The target is YacC, an uncharacterized protein from Escherichia coli O6:H1.

Target sequence: YALSESEAEDMADLTAVFVFLKNDCGYQNLPNGQIRRALVFFAQQNQWDLSNYDTFDMKALGEDSYRDLSGIGIPVAKKCKALARDSLSLLAYVK

Starting antibody Fv, with heavy (HC) and light (LC) chains each numbered sequentially: VH: QVQLVQSGAEVKKPGASVKVSCKASGYTFTDYSMHWVRQAPGQGLEWMGYILNLADYPSYHQNFKDRVTMTRDTSISTAYMELSRLRSDDTAVYYCARLGDEPLLRTLLDIWGQGTTVTVSS VL: DIVMSQSPSSLSASVGDRVTITCKSSQSIYYSRDKKNKLAWYQQKPGKSPKLLIYWASSRASGVPDRFSGSGSGTDFTLTISSLQPEDFATYYCQQYYSPYTFGQGTKLEIK

All structures and binding effects described here are computed predictions, and none has been measured.

Variant 1. What happens with HC L52M in CDR-H2 and LC P100Y in CDR-L3?

Result: The variant is predicted to bind worse than the start, which remains the running best. The methionine meets target L50 and Y53 as the leucine does, while the tyrosine adds contact with target A2 and a hydrogen bond to S51. However, HC L54 loses target L39, and LC K38 loses its hydrogen bond to the target T55 backbone. Local gains may come at the expense of the wider fit.

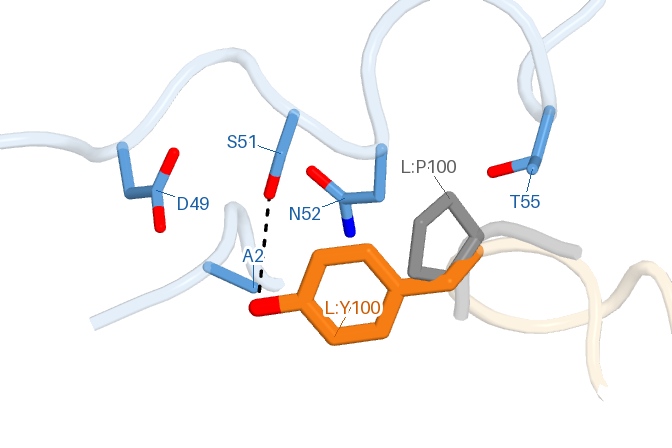
LC P100Y near target A2, D49, S51, N52 and T55, with the old side chain gray, the new one orange and target residues blue. Only one of the repeated predictions is pictured each time, with dashes for its possible hydrogen bonds; the text counts only contacts that most of the models share.

Variant 2. How do HC L52F and L54F in CDR-H2 fare alongside LC P100G?

Result: Predicted binding is worse. HC F52 adds contact with target V40, but HC F54 gives up target L39 and Y53 while reaching R37, so a flat ring may fit this helix less well than leucine. The glycine only grazes target S51 and N52, where the proline rests closely.

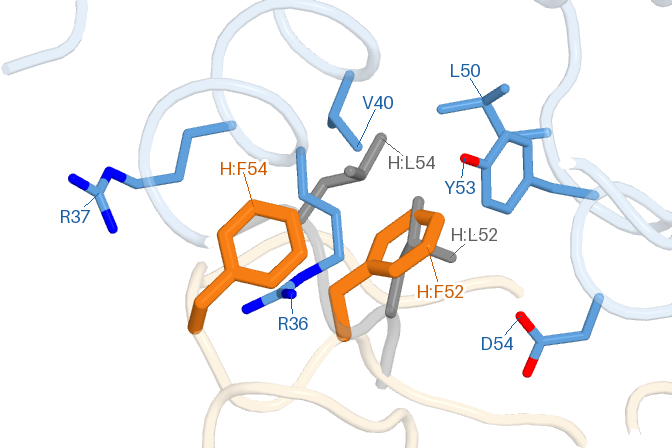
HC L54F and L52F near target R36, R37, V40, L50, Y53 and D54, with the old binder overlaid on the new pose.

Variant 3. What about HC D31Q in CDR-H1 with HC L54W?

Result: This pair is predicted to bind far worse, and the antibody cannot be placed reliably. Neutral glutamine cannot keep the salt bridge from HC D31 to target R36. Tryptophan may also be too bulky for the leucine's place against target R36, L39, V40 and Y53.

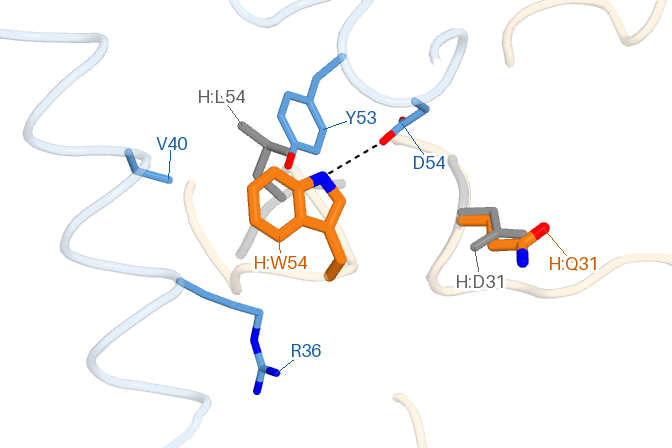
HC L54W and D31Q near target R36, V40, Y53 and D54, with the old binder overlaid on the new pose.

Variant 4. What follows from HC Y32H in CDR-H1 with HC N53D and P58T in CDR-H2?

Result: The variant is predicted to bind better and becomes the running best. HC positions 32 and 58 have no lasting target contact before or after. HC N53 brushes target R36 and Y53, whereas the aspartate lies near the like charge of target D54, normally a liability. The benefit may be indirect, since HC Y50 and Y57 gain hydrogen bonds to the backbone of target D54 and L50, respectively. No single mutation can be credited.

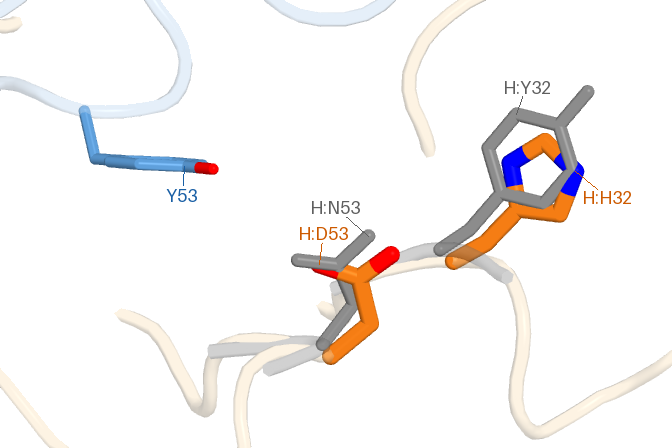
HC N53D and Y32H, shown with target Y53.

Variant 5. What do HC D53N, HC T107V in CDR-H3 and LC S99D in CDR-L3 do together?

Result: Predicted binding is far worse, with no dependable model of the complex. In the running best, HC T107 lies against target T55, F56 and D57, and LC S99 skims target A2 and N52. Valine removes the threonine hydroxyl while the other mutations alter charge, and their effects cannot be separated.

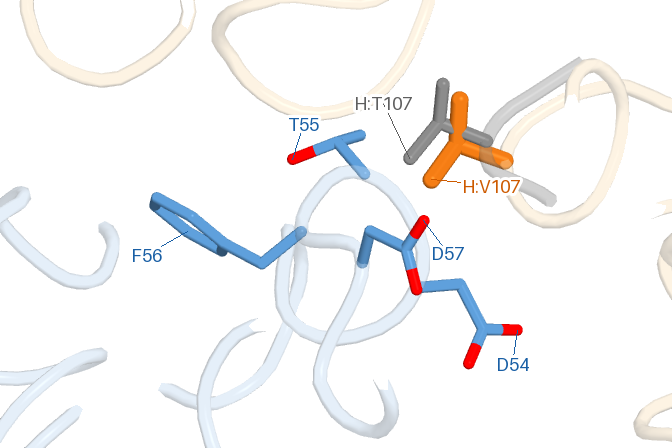
HC T107V beside target D54, T55, F56 and D57.

Variant 6. How does HC T107A with LC P100L compare?

Result: It is predicted to bind far worse, and its position on the target is uncertain. Alanine offers less surface to the target loop around F56. Leucine replaces the rigid proline beside target S51 and N52, possibly changing the shape of CDR-L3.

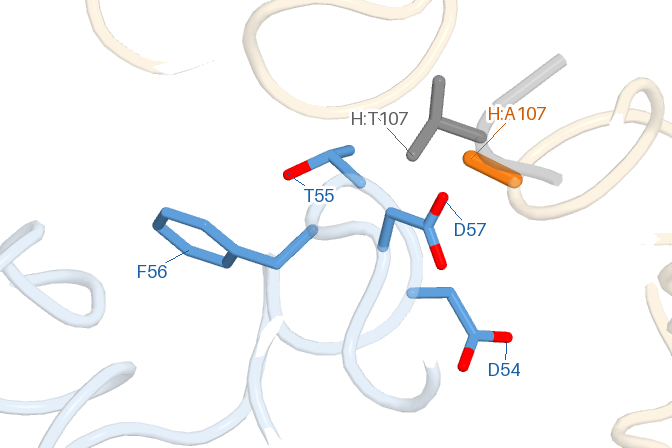
HC T107A beside target D54, T55, F56 and D57.

Variant 7. What comes of LC Y98H and S99D, neighbors in CDR-L3?

Result: The pair is predicted to bind better and joins the running best. Both positions stay at the fringe: the histidine brushes target N52 and T55, and the aspartate target A2 and N52, much like the residues they replace. HC Y50 loses contact with target S51, so the contacts do not explain the gain. Evidently LC S99D, also present in variant 5, can be tolerated.

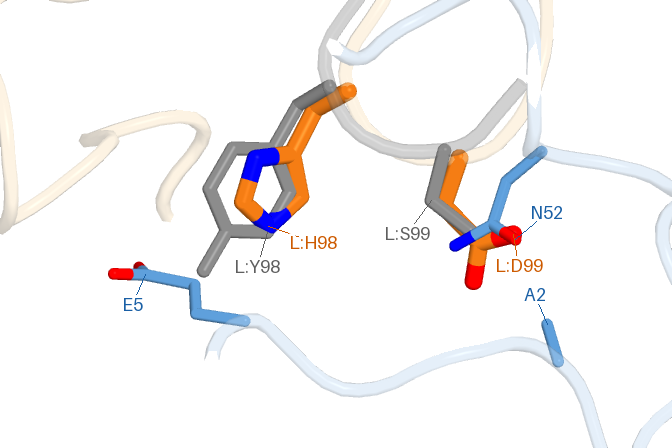
LC Y98H and S99D near target A2, E5 and N52.

Variant 8. What happens when HC D53N and T58P restore the starting CDR-H2?

Result: Binding is predicted to be worse. The like-charge pairing with target D54 disappears, but so do the HC D31 salt bridge to target R36, the HC A55 contact with target R37 and the HC Y57 hydrogen bond to target L50. This supports the idea that HC D53, T58 or both help position nearby residues.

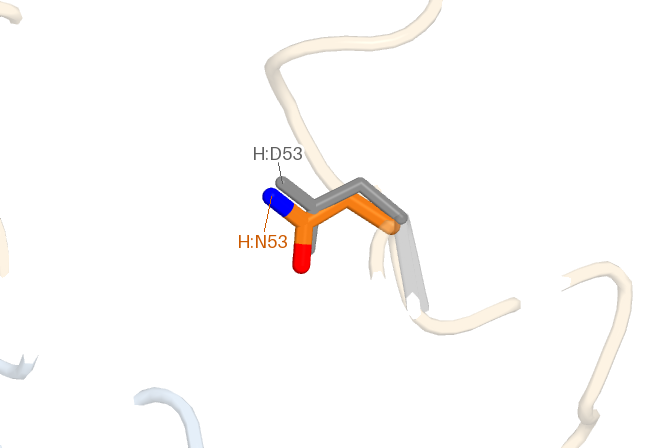
HC D53N, with no target residue close enough to draw.

Variant 9. How does the design respond to HC L99R, T107V and D110G, all in CDR-H3?

Result: It is predicted to bind worse. The arginine keeps the leucine's contact with target D54, adding a salt bridge to it and hydrogen bonds to the backbone of target D54 and F56. The valine keeps the threonine's partners, and HC position 110 stays out of contact. Meanwhile, HC R106 fits less closely against target D57, and LC Y101 loses a hydrogen bond to the target D54 backbone. Accommodating a long, charged side chain may cost more than its new bonds return.

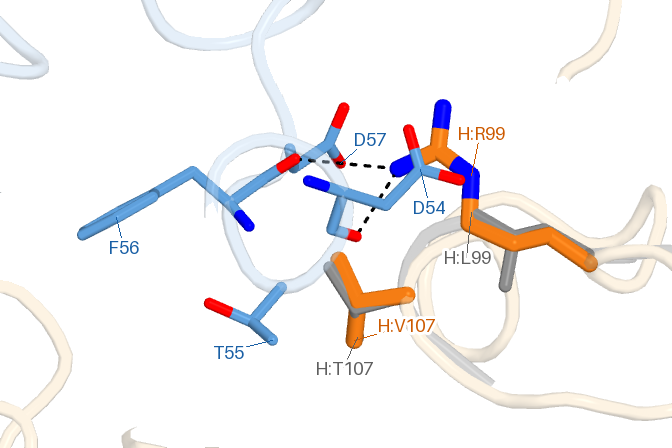
HC T107V and L99R beside target D54, T55, F56 and D57.

Variant 10. What is the effect of HC L104G in CDR-H3 with LC Y101F in CDR-L3?

Result: Predicted binding is about the same, and neither mutation is kept. Phenylalanine loses the tyrosine's hydrogen bond to the target D54 backbone but rests against target D54 and T55, suggesting that the hydroxyl is dispensable. The glycine, replacing a leucine with no steady contact, only grazes target D57.

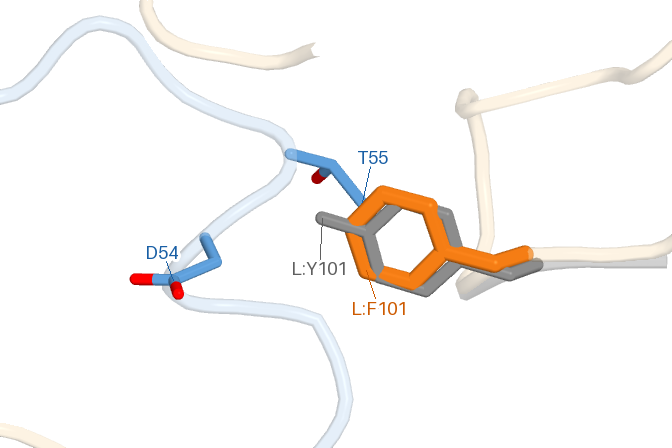
LC Y101F beside target D54 and T55.

Variant 11. What about HC Y57V in CDR-H2, HC P103Y in CDR-H3 and LC Y31F in CDR-L1?

Result: The combination is predicted to bind far worse and has no reliable placement. Valine may be too short to replace HC Y57 against target V40 and L50, and its side chain cannot hydrogen-bond. Losing the proline near target D57, or the LC Y31 hydroxyl from the ring against target E5 and F56, could also contribute.

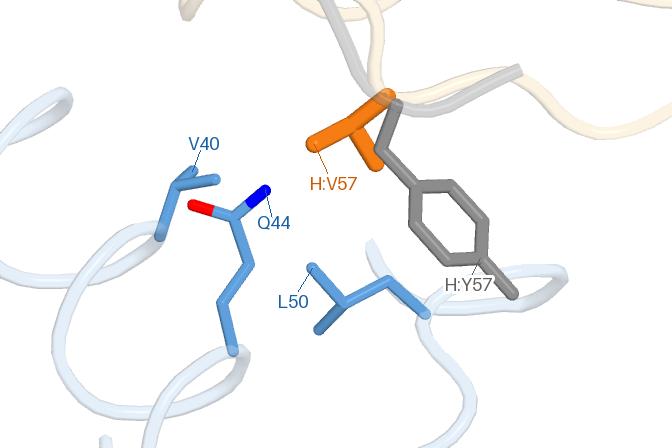
HC Y57V near target V40, Q44 and L50, with the old binder overlaid on the new pose.

Variant 12. How do HC T107V and LC P100L fare as a pair?

Result: Predicted binding is far worse, and the bound arrangement is uncertain. The valine keeps its target contacts in variant 9, so suspicion leans toward losing the proline beside target N52, as in variant 6. LC P100L is not tested alone, however.

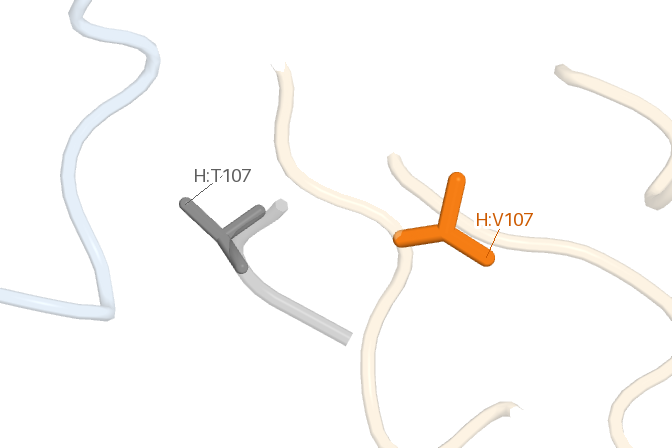
HC T107V, with the old binder overlaid on the new pose and no target residue close enough to draw.

Variant 13. What follows from HC Y50F in CDR-H2 with LC Y101L?

Result: This variant is predicted to bind worse. HC F50 lies against target L50, S51 and D54 but lacks the tyrosine's hydrogen bonds to the backbone of target L50, Y53 and D54. LC L101 loses steady contact altogether. Read alongside variant 10, this suggests that the hydroxyl matters at HC 50, the ring at LC 101, or both.

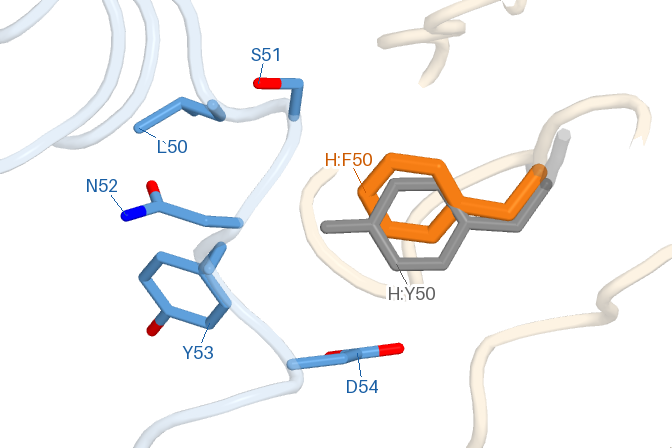
HC Y50F beside target L50, S51, N52, Y53 and D54.

Variant 14. What do HC D31Y, Y57I and R106N, spread across the HC CDRs, do together?

Result: The design is predicted to bind far worse, with no trustworthy bound structure. It removes the charges behind the salt bridges from HC D31 to target R36 and HC R106 to target D57, along with the ring against target V40 and L50. Any of these losses could matter.

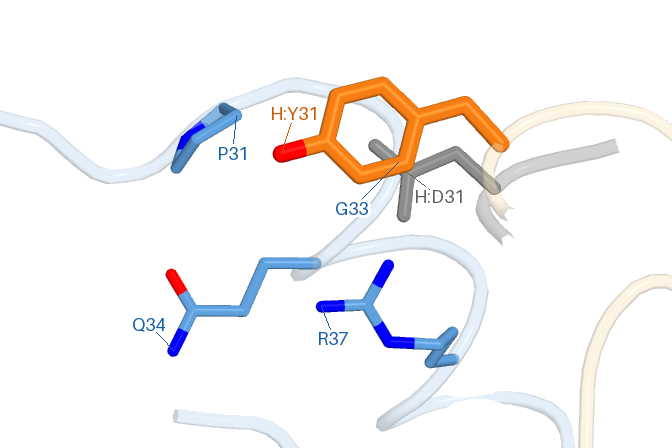
HC D31Y near target P31, G33, Q34 and R37, with the old binder overlaid on the new pose.

Variant 15. What happens when HC L104G is paired with HC D110G?

Result: Predicted binding is slightly better, and both mutations enter the running best. Neither position holds a steady target contact before or after, and LC R33 loses a backbone hydrogen bond to target E5. The contacts leave the small gain unexplained, though glycine may let CDR-H3 settle with less strain.

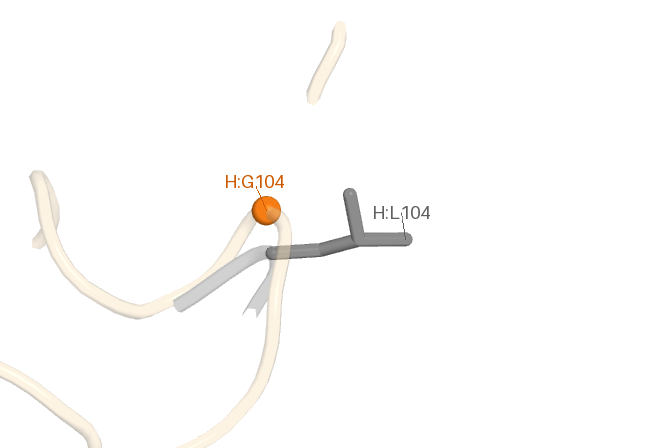
HC L104G, with no target residue close enough to draw.

Variant 16. How does HC Y57H with HC T107R compare?

Result: It is predicted to bind far worse, and no placement is convincing. Histidine is smaller and more polar than the tyrosine covering target V40 and L50. Arginine may crowd the threonine's place against target T55, F56 and D57, despite the opposite charge available there.

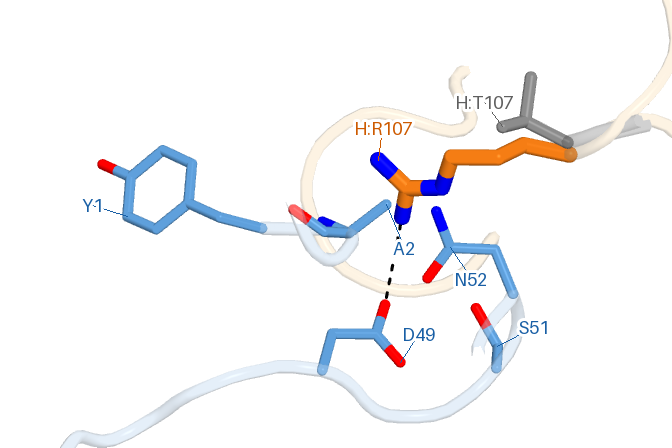
HC T107R near target Y1, A2, D49, S51 and N52, with the old binder overlaid on the new pose.

Variant 17. What comes of HC Y57M with HC P103Y?

Result: The pair is predicted to bind worse. Methionine keeps target V40 but loses both the contact and the backbone hydrogen bond with target L50, while HC L54 loses target L39. HC Y103 only skims target D57, as the proline does, so the visible losses point more toward HC position 57.

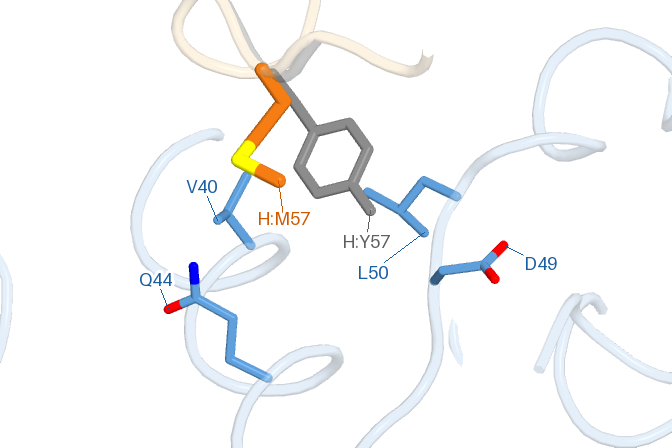
HC Y57M near target V40, Q44, D49 and L50.

Variant 18. What happens when HC D53N and LC H98Y restore their starting residues?

Result: Predicted binding is worse. The asparagine brushes target R36, and LC position 98 stays in faint contact with target T55. The clearer changes lie in CDR-L1: LC Y31 loses target F56, LC S32 loses its hydrogen bond to target E5, and LC R33 shifts from target L61 toward E5 and E9. Either mutation may act indirectly.

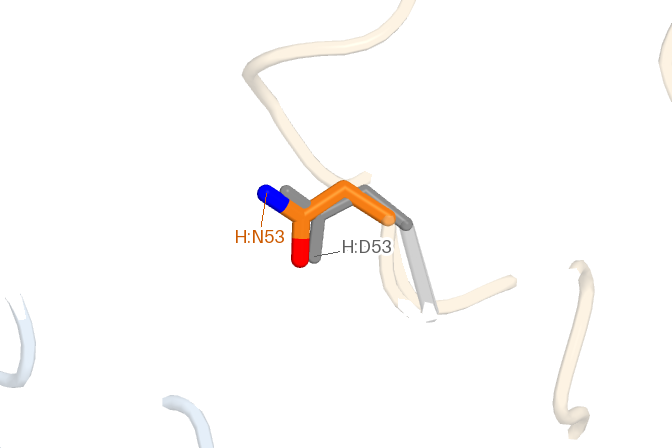
HC D53N, with no target residue close enough to draw.

The overall best is variant 15, carrying HC Y32H, N53D, P58T, L104G and D110G with LC Y98H and S99D. It is predicted to bind far better than the start, with a confidently modelled interface.

Final sequence: VH: QVQLVQSGAEVKKPGASVKVSCKASGYTFTDHSMHWVRQAPGQGLEWMGYILDLADYTSYHQNFKDRVTMTRDTSISTAYMELSRLRSDDTAVYYCARLGDEPGLRTLLGIWGQGTTVTVSS VL: DIVMSQSPSSLSASVGDRVTITCKSSQSIYYSRDKKNKLAWYQQKPGKSPKLLIYWASSRASGVPDRFSGSGSGTDFTLTISSLQPEDFATYYCQQYHDPYTFGQGTKLEIK

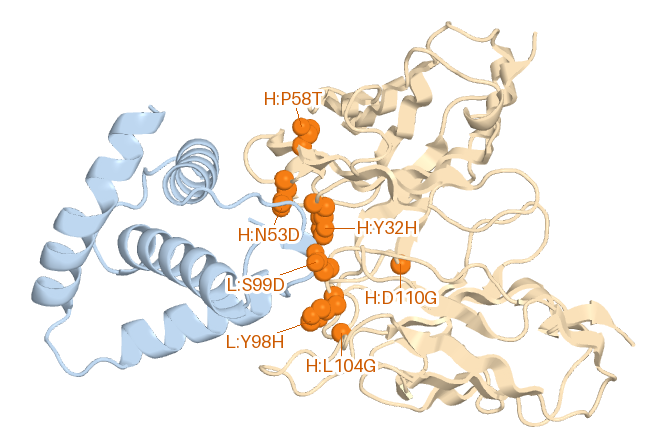
The final complex, with the target pale blue, the binder pale orange and side chains that differ from the start as orange spheres.

The predictions favor keeping the main contact residues and adjusting those around them. Target D54 is met by hydrogen bonds from HC S33 and H35 and by nonpolar HC L99, while HC Y50 bonds to the backbone of that loop. The hydrophobic patch of target L39, V40, L50 and Y53 suits leucines at HC 52 and 54 and tyrosine at HC 57. Compact HC T107, rigid LC P100 and aromatic rings at LC 31 and 101 line the target stretch from N52 to D57, with LC K38 bonding to the target T55 backbone. Complementary charges pair HC D31 with target R36, HC R106 with target D57, and LC R33 with target E9 and D64, while polar LC S32 meets target E5.

Because every variant combines mutations, lessons about single positions remain inferences. With that caution, the predictions favor retaining HC D53 and the salt bridges. They disfavor larger side chains at HC 52, 54 and 99, loss of the HC Y50 hydroxyl or the LC 101 ring, and the replacements tried at HC Y57, HC T107 and LC P100.